# Minibinder design against DsrE

The target is the sulfur reduction protein DsrE from Chloroflexota.

Target sequence: MSEAYKVIFHLDDYNSKRMGLTFSNIVNLFDDMSDENLEVELLVNGPAVKAFTKSNMHVLERVQQLAALGVDILLCRNALRVHGILHKDLPAEVEVVSSGVGWLVRRQAEDWIYIRP

Starting binder sequence: SEERKRRRVEELLRVLERFARREKGEENLRVMGVMLRNGRRVLPSAELRRMLLEIEEAARRGETERVWEVYREFLAKVKEARRRQ

Here is the predicted structure of the unmutated complex.
């Protein structure tokens, strides 16, 4: 068993072009490296958290696709609070982390590959 | 075995290609292909075979809603299987 490629994607902008590119890049990664062991996280902070509500059906569909690929989708608690997004508003597939920046620091210190589309 | 699973998925994807041309859903079907190729690894062979056959039959009959319904069930099964790992 080979070691996994560990990749963390960072989405921090409430912008449909950036979000679409981020989702597409993740799907393409699994397509291009289909024979590899991948551990993939998507860290969402800043204004981007506004898109990750279960009432946003387009983004919900993408969240469900990423979850089925085994992607951990992580939303920054501080960003959620700043933008008034409640836990009950979130898709079941996402997780909340106490600090988005702290998470990114730890992952990069653990040699995760950082990608900001 | 893994080779049998892979072959069954690829066979289904050829059927779905014809379905995509009729339904104008090529990007959505491309993404479905990625999910099927990725998710096959975590499902038991018998369960995968049943679901792939059901998708194939629905596609051949032009039953668009049924194709997507079974595909969503496949995604749910894959998510469940991954949680157990």

All structures here are predicted, and the binding outcomes are computed from them rather than measured.

## Binder helices 2 and 4

Round 1 makes p.Arg37Glu in helix 2 of the binder, where the arginine only grazes target Asp31. As I read the prediction, this is a large loss for binding. The variant has no reliable pose, so its contacts are unknown, but a carboxylate near Asp31 would plausibly be repelled. The starting design stays.

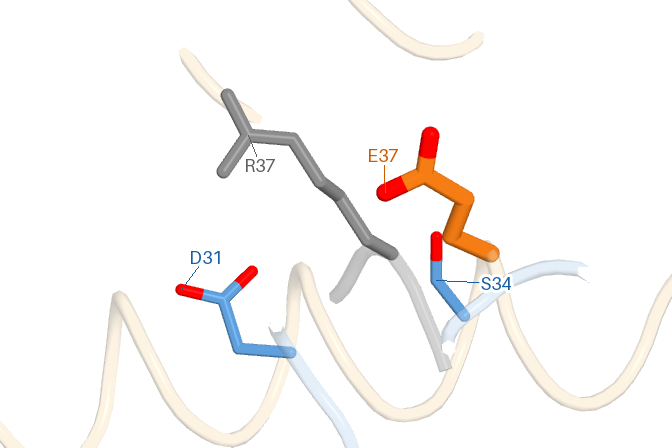
Binder p.Arg37Glu near target Asp31 and Ser34, with the old side chain in gray, the new one in orange and target residues in blue. Each close-up shows one of several predicted models, with close polar atoms joined by dashes; the description keeps to bonds found in a majority of the models.

Round 2 combines p.Arg37Lys, p.Asn38Met and p.Val78Asp. Arg37 brushes target Asp31, Asn38 rests on target Leu69, and Val78 in helix 4 lies against target Ala68. Predicted outcome: a large loss of affinity, and the set is dropped. The model cannot place this binder with confidence. Pressing a charged aspartate against an alanine methyl group may be costly, though any of the substitutions could be responsible.

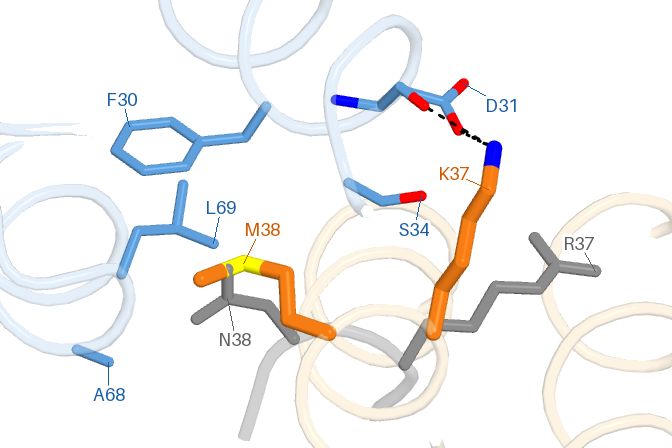
Binder p.Asn38Met and p.Arg37Lys with target Asp31, Ser34 and Leu69.

Round 3 tries p.Val31Leu, p.Asn38Trp and p.Arg41Thr, all in helix 2. Val31 just reaches target Arg62 and Gln65, Asn38 meets target Leu69, and Arg41 hydrogen-bonds to the backbone of target Ser34. Per the model, binding moves sharply downward from the starting design, which stays. No dependable pose emerges. Tryptophan may be too bulky here, and threonine is probably too short to replace the arginine's hydrogen bond.

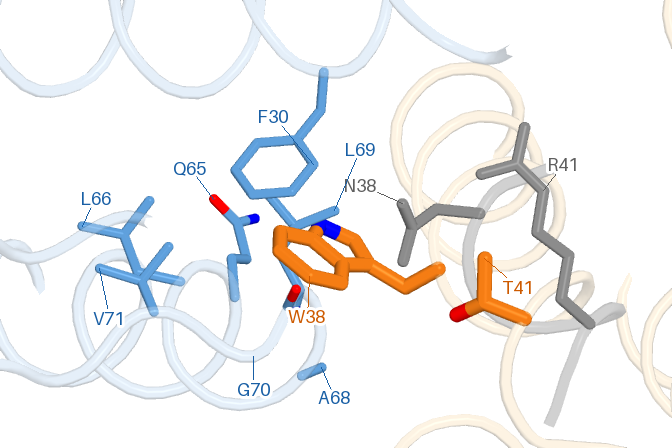
Binder p.Asn38Trp and p.Arg41Thr, laid onto the earlier design's pose, with target Phe30, Leu69 and Gly70.

Round 4 makes p.Arg82Leu in helix 4. Arg82 hydrogen-bonds to the backbone of target Ala68 and lies across target Leu69 and Gly70. I read this as a predicted loss for binding, and it is not kept. The pose is uncertain, but a leucine side chain cannot donate a hydrogen bond, which may explain the drop.

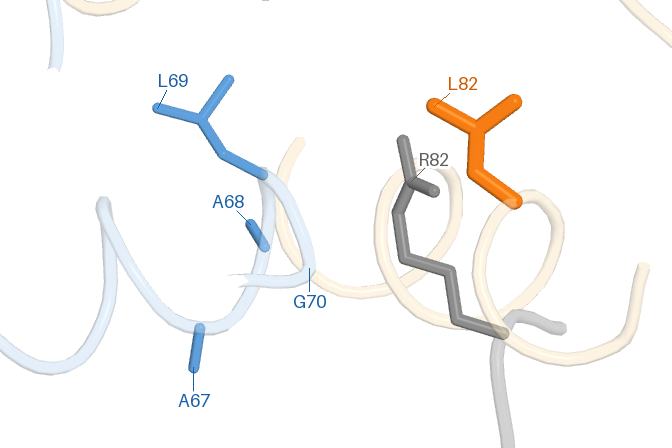
Binder p.Arg82Leu, laid onto the earlier design's pose, with target Ala68, Leu69 and Gly70.

## Around target Gln65 and Leu69

Round 5 brings together p.Glu11Ala, p.Met35Ile and p.Arg61Ala. Met35 in helix 2 sits against target Gln65 and Leu69, while the binder's Glu11 (helix 1) and Arg61 (helix 3) have no lasting target contact. Predicted outcome: a large gain of affinity, making this the best design so far.

Ile35 keeps the methionine's partners, Ala11 settles onto target Ala67 and Ala68, and Ala61 stays out of contact. The pose shifts so that binder Arg4 pairs with target Asp72 and binder Arg8 bonds to the backbone of target Ala68 and Leu69, while Lys79 in binder helix 4 loses its contacts. A small, uncharged residue at position 11 may let helix 1 approach, although its effect is not isolated.

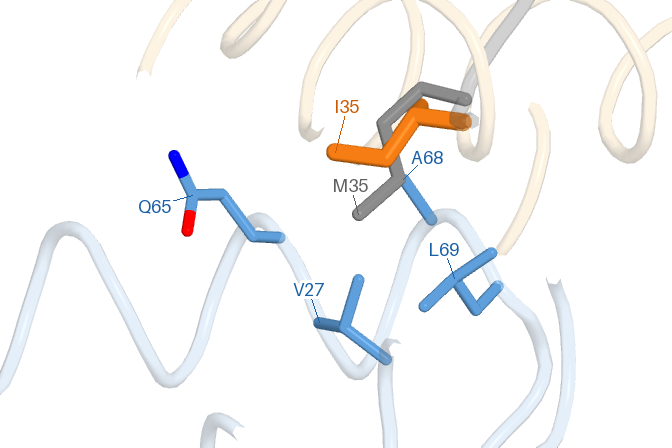
Binder p.Met35Ile with target Val27, Gln65, Ala68 and Leu69.

Round 6 tests p.Arg14Ala, p.Arg37Ile and p.Asn38Met. In the current pose, Arg14 in helix 1 forms a salt bridge with target Glu93, Arg37 forms one with target Asp31, and Asn38 still touches target Leu69. Modelled binding moves far below the best design so far, and the set is discarded. There is no trustworthy pose, but removing positive charges that face acidic residues is a likely cause.

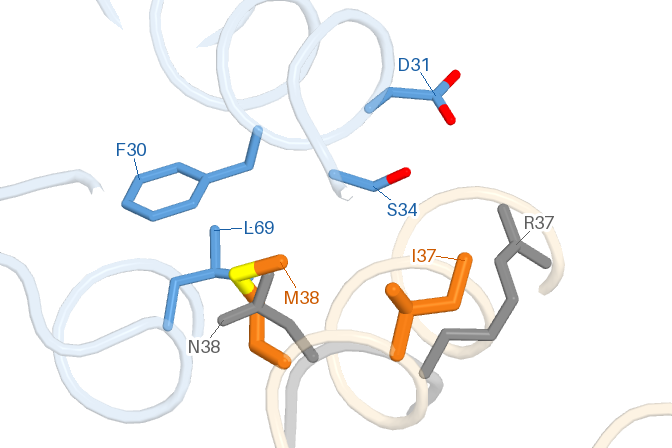
Binder p.Asn38Met and p.Arg37Ile with target Phe30, Asp31 and Leu69.

Round 7 makes p.Arg14Phe, p.Val15Ile and p.Ile35Val. Arg14 pairs with target Glu93, Val15 lies on target Gln64 and Gln65, and Ile35 on target Gln65 and Leu69. The way I see the prediction, this is a large loss for binding, so none is kept. Phe14 rests on target Gln64, and Ile15 and Val35 retain their predecessors' partners. Binder Arg18 gains a salt bridge with target Glu61, but binder Arg8 loses its hydrogen bonds to the target backbone. Resizing the side chains at 15 and 35 may seat the helices less well.

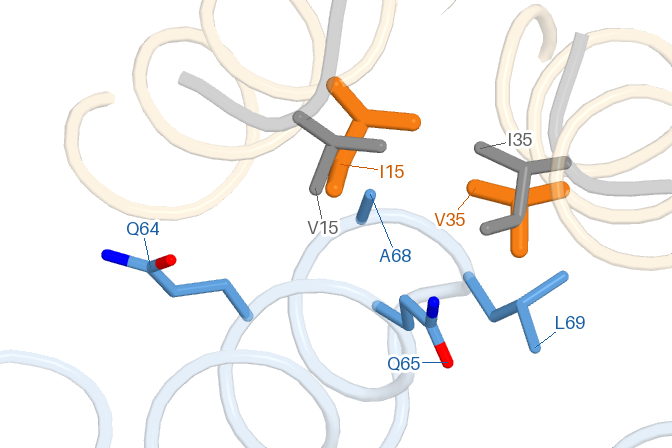
Binder p.Val15Ile and p.Ile35Val with target Gln64, Gln65 and Leu69.

Round 8 combines p.Arg14Gln, p.Val31Ile and p.Asn38Glu. Arg14 bridges to target Glu93, Val31 skims target Val27 and Gln65, and Asn38 contacts target Leu69. Predicted outcome: a gain of affinity, and all three are carried forward. Gln14 lies against target Gln64, Ile31 remains a light contact, and Glu38 reaches target Phe30 as well as Leu69. Binder Arg37 also picks up target Ser34. Broader packing along helix 2 may account for the gain, but no single substitution can be credited.

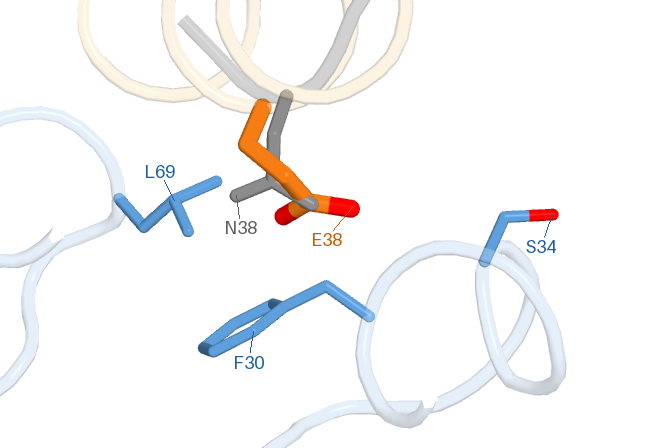
Binder p.Asn38Glu with target Phe30, Ser34 and Leu69.

Round 9 tries p.Leu12Phe, p.Val34Ile and p.Arg41Ile. Leu12 touches target Ala68, and Val34 nestles among target Val27, Phe30 and Asp31. Arg41 hydrogen-bonds to target Asn37 and the backbone of target Ser34 and Glu36. Per the model, binding moves steeply downward, and the round 8 design stands. Phe12 still meets target Ala68, but Ile34 no longer reaches target Phe30 and Ile41 holds no steady contact. The missing hydrogen bonds and a poorer fit at 34 are both plausible causes.

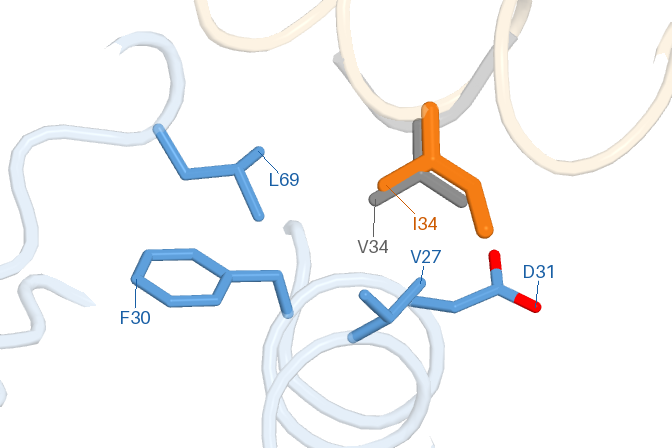
Binder p.Val34Ile with target Val27, Phe30 and Asp31.

## Helix 1 and its neighbours

Round 10 makes p.Arg8Ile alone. Arg8 lies over target Ala68 and Gly70 and hydrogen-bonds to the backbone of target Ala68 and Leu69. On my reading, this is a predicted gain for binding, and it becomes the best design so far. Ile8 gives up the hydrogen bonds but keeps the packing, and binder Arg4 gains a bond to the backbone of target Gly70. A compact hydrophobic side chain probably covers this alanine and glycine surface at less cost than a flexible, charged one.

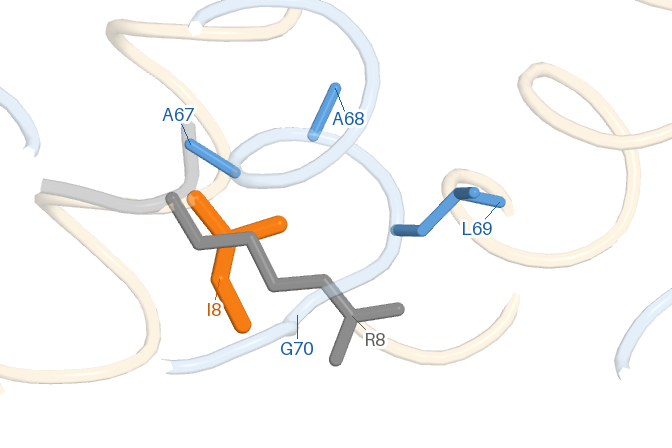
Binder p.Arg8Ile with target Ala68, Leu69 and Gly70.

Round 11 tests p.Ile8Thr, p.Ala11Ser and p.Arg22Trp. Ile8 covers target Ala68 and Gly70, Ala11 covers target Ala67 and Ala68, and Arg22, in a binder loop, pairs with target Glu61. Predicted outcome: a large loss of affinity, so the set is dropped. Thr8 and Ser11 both lose target Ala68, and Trp22 leans on target Glu61 and Gln65 with no salt bridge. Hydroxyl groups probably suit the alanine patch poorly, and the lost charge pair may add to the cost.

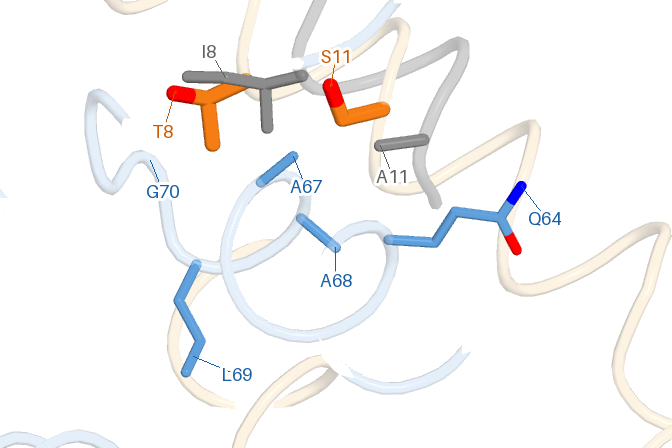
Binder p.Ile8Thr and p.Ala11Ser with target Ala67, Ala68 and Gly70.

Round 12 makes p.Leu12Gly, p.Arg30Glu and p.Ile35Leu. Leu12 now only grazes target Ala68, Arg30 in helix 2 bonds to target Asn28 and pairs with target Asp31, and Ile35 contacts target Gln65 and Leu69. Computed binding moves far below the best design so far, which is retained. Gly12 has no steady contact, Glu30 scarcely reaches target Asn28, and Leu35 keeps the same partners. The pose shifts and helix 1 loses contacts. Repulsion from target Asp31 and glycine's tendency to loosen helices could both contribute.

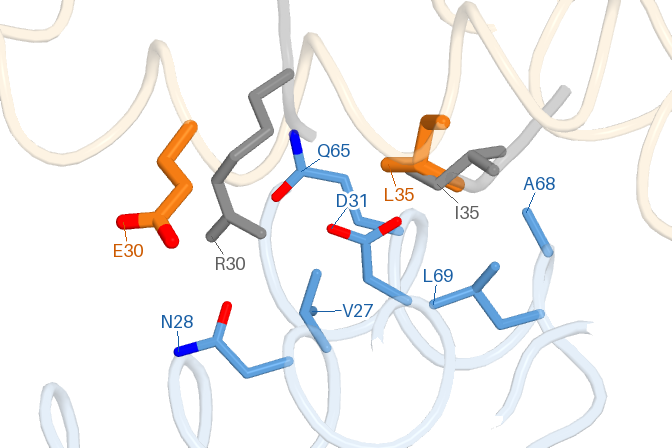
Binder p.Ile35Leu and p.Arg30Glu with target Asn28, Asp31, Gln65 and Leu69.

Round 13 restores an original residue with p.Gln14Arg, where the glutamine rests on target Gln64. The way I see it, this is a non-event for predicted binding, and Gln14 stays. Arg14 keeps that contact and adds a salt bridge with target Glu93, which may only repay the cost of ordering and desolvating the side chain. This suggests that the round 8 gain owes more to binder positions 31 or 38.

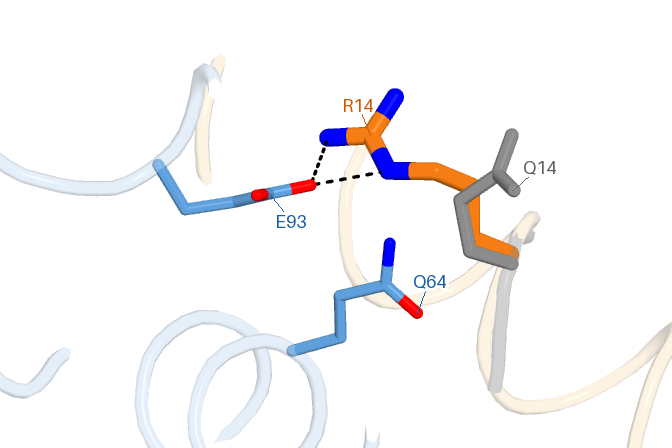
Binder p.Gln14Arg with target Gln64 and Glu93.

Round 14 tries p.Ile8Phe, replacing the side chain that covers target Ala68 and Gly70. Predicted outcome: a large loss of affinity, so Ile8 stays. Phe8 finds no steady partner, and the pose shifts. Binder Arg4, Arg7 and Ala11 lose contacts, while new ones appear at binder Lys24, Glu27 and Asn28. The ring is probably too large for the space that isoleucine fills.

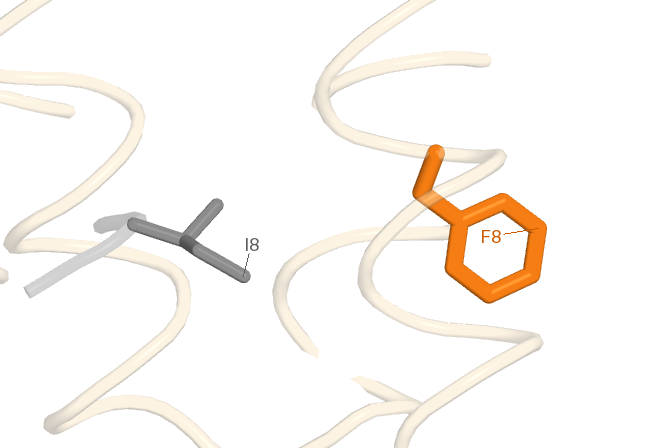
Binder p.Ile8Phe, with the old binder laid onto the new pose and no target residue close enough to draw.

## The polar rim and the packing beside it

Round 15 combines p.Ile8Lys, p.Val34Ala and p.Arg41Glu. Ile8 sits on target Ala68 and Gly70, Val34 on target Val27, Phe30 and Asp31, and Arg41 bonds to the backbone of target Ser34 and Glu36. Per the model, binding moves sharply downward, and nothing is kept. Without a reliable pose, the explanation rests on chemistry: lysine brings charge to a nonpolar patch, alanine fills less space than valine, and glutamate cannot donate hydrogen bonds to backbone carbonyls.

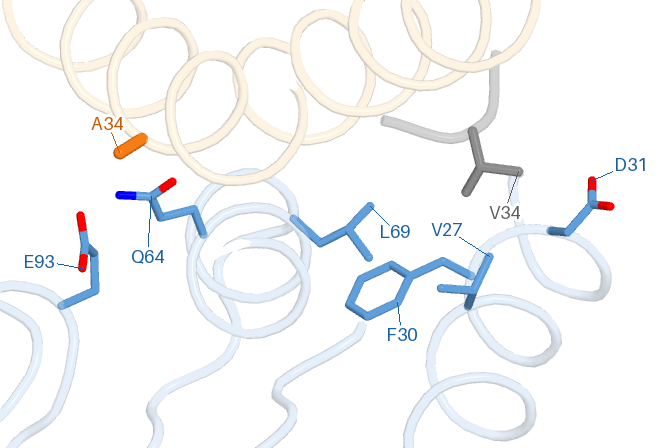
Binder p.Val34Ala, laid onto the earlier design's pose, with target Val27, Phe30 and Asp31.

Round 16 makes p.Arg4Val, p.Arg7Val and p.Ala11Glu along helix 1. Arg4 engages target Asp72 and the Gly70 backbone, Arg7 pairs with target Glu95, and Ala11 touches target Ala67 and Ala68. I read the prediction as a large loss for binding, and the set is discarded. None of the new residues holds a contact, and in the shifted pose binder Ile8 lets go too. The lost salt bridges and a glutamate crowding the alanine patch may together dislodge this end of the helix.

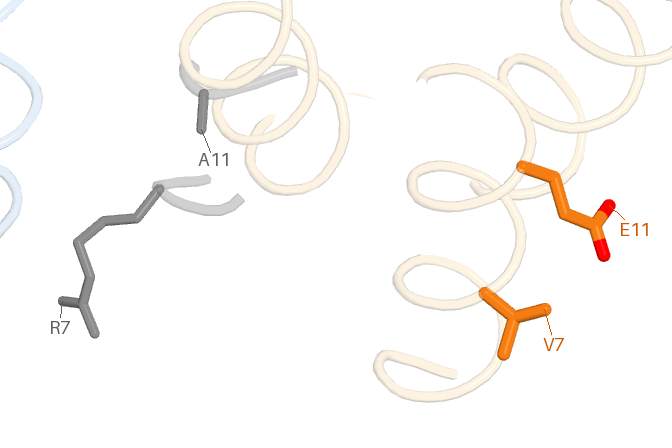
Binder p.Ala11Glu and p.Arg7Val, with the old binder laid onto the new pose and no target residue close enough to draw.

Round 17 tests p.Arg4Asp, p.Ile8Thr and p.Ile31Val. Arg4 holds target Asp72 and Gly70, Ile8 covers target Ala68 and Gly70, and Ile31 lightly touches target Val27, Arg62 and Gln65. Predicted outcome: a loss of affinity, leaving the best design so far unchanged. The pose shifts, with Val31 closer against target Val27 and Gln65 but Asp4 and Thr8 out of steady contact. An aspartate facing target Asp72 and less hydrophobic cover at position 8 are the likely costs.

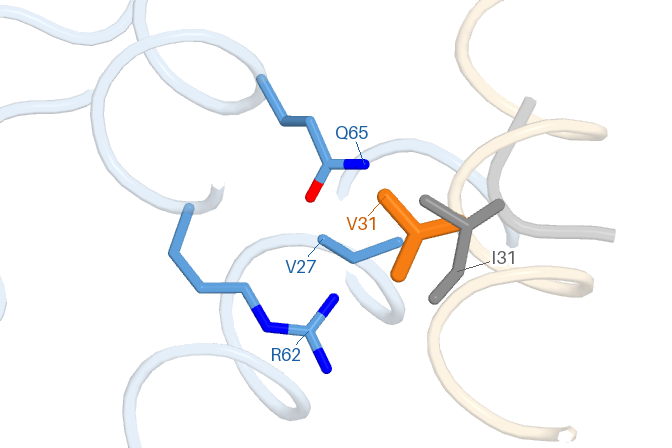
Binder p.Ile31Val with target Val27, Arg62 and Gln65.

Round 18 tries p.Gln14Asn, p.Arg18Asp and p.Glu38Asp. Gln14 rests on target Gln64, Arg18 hydrogen-bonds to the same residue and lies along target Glu61, and Glu38 spans target Phe30 and Leu69. Modelled binding moves far downward, and the set is dropped. The model settles on no clear pose. The shorter side chains may fail to reach their partners, and Asp18 may also be repelled by target Glu61.

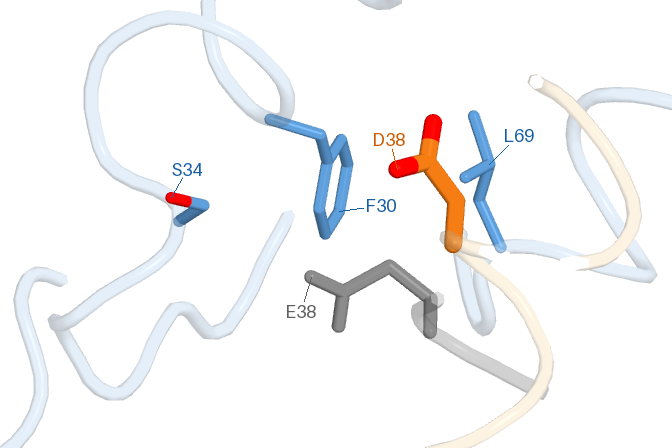
Binder p.Glu38Asp, laid onto the earlier design's pose, with target Phe30, Ser34 and Leu69.

Round 19 makes p.Arg37Glu again, now in a design where Arg37 forms a salt bridge with target Asp31 and lies against target Ser34. As I see it, this is a predicted loss for binding, and Arg37 stays. Glu37 makes no steady contact, the pose shifts, and binder Arg4, Arg7 and Ile8 lose contacts as well. As in round 1, repulsion from target Asp31 is the likely reason.

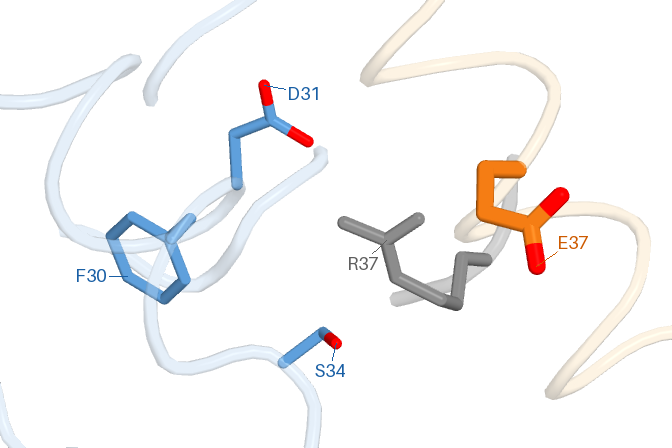
Binder p.Arg37Glu with target Phe30, Asp31 and Ser34.

## The whole interface

The best design overall comes from round 10. It carries p.Arg8Ile, p.Glu11Ala, p.Arg14Gln, p.Val31Ile, p.Met35Ile, p.Asn38Glu and p.Arg61Ala. Its interface is modelled with confidence, and it is predicted to bind far better than the starting design.

Final binder sequence: SEERKRRIVEALLQVLERFARREKGEENLRIMGVILREGRRVLPSAELRRMLLEIEEAARAGETERVWEVYREFLAKVKEARRRQ

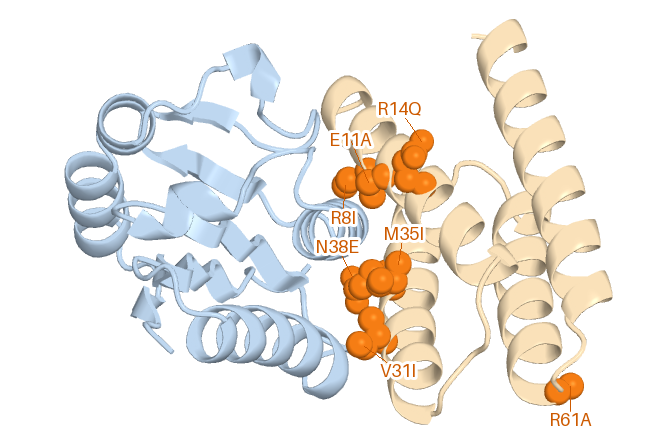
The final complex, with the target in pale blue, the binder in pale orange and side chains that differ from the start as orange spheres.

The predictions favor a binder that lays helices 1 and 2 against DsrE with modestly sized nonpolar side chains at the centre. Ile8 and Ala11 cover target Ala67, Ala68 and Gly70; Val15 and Ile35 cover target Gln64, Gln65 and Leu69; and Val34 fits by target Val27 and Phe30. Beside them, the longer Glu38 reaches target Phe30 and Leu69. Of these positions, only 8 is tested alone, and there isoleucine is preferred to both arginine and phenylalanine.

Around that centre, the predictions favor long, positively charged hydrogen-bond donors: Arg4 for target Asp72, Arg7 for target Glu95, Arg18 and Arg22 near target Glu61, Arg30 and Arg37 for target Asp31, and Arg41 for the backbone of target Ser34 and Glu36. Binder position 14 accepts glutamine or arginine about equally.

The clearest things the predictions disfavor are glutamate at binder position 37 and a bulky ring at 8. Less certainly, because the evidence comes from combined substitutions, they also argue against acidic residues at 4, 11, 18, 30 and 41, hydroxyl groups at 8 and 11, and changes of size or shape at Val34 and Ile35.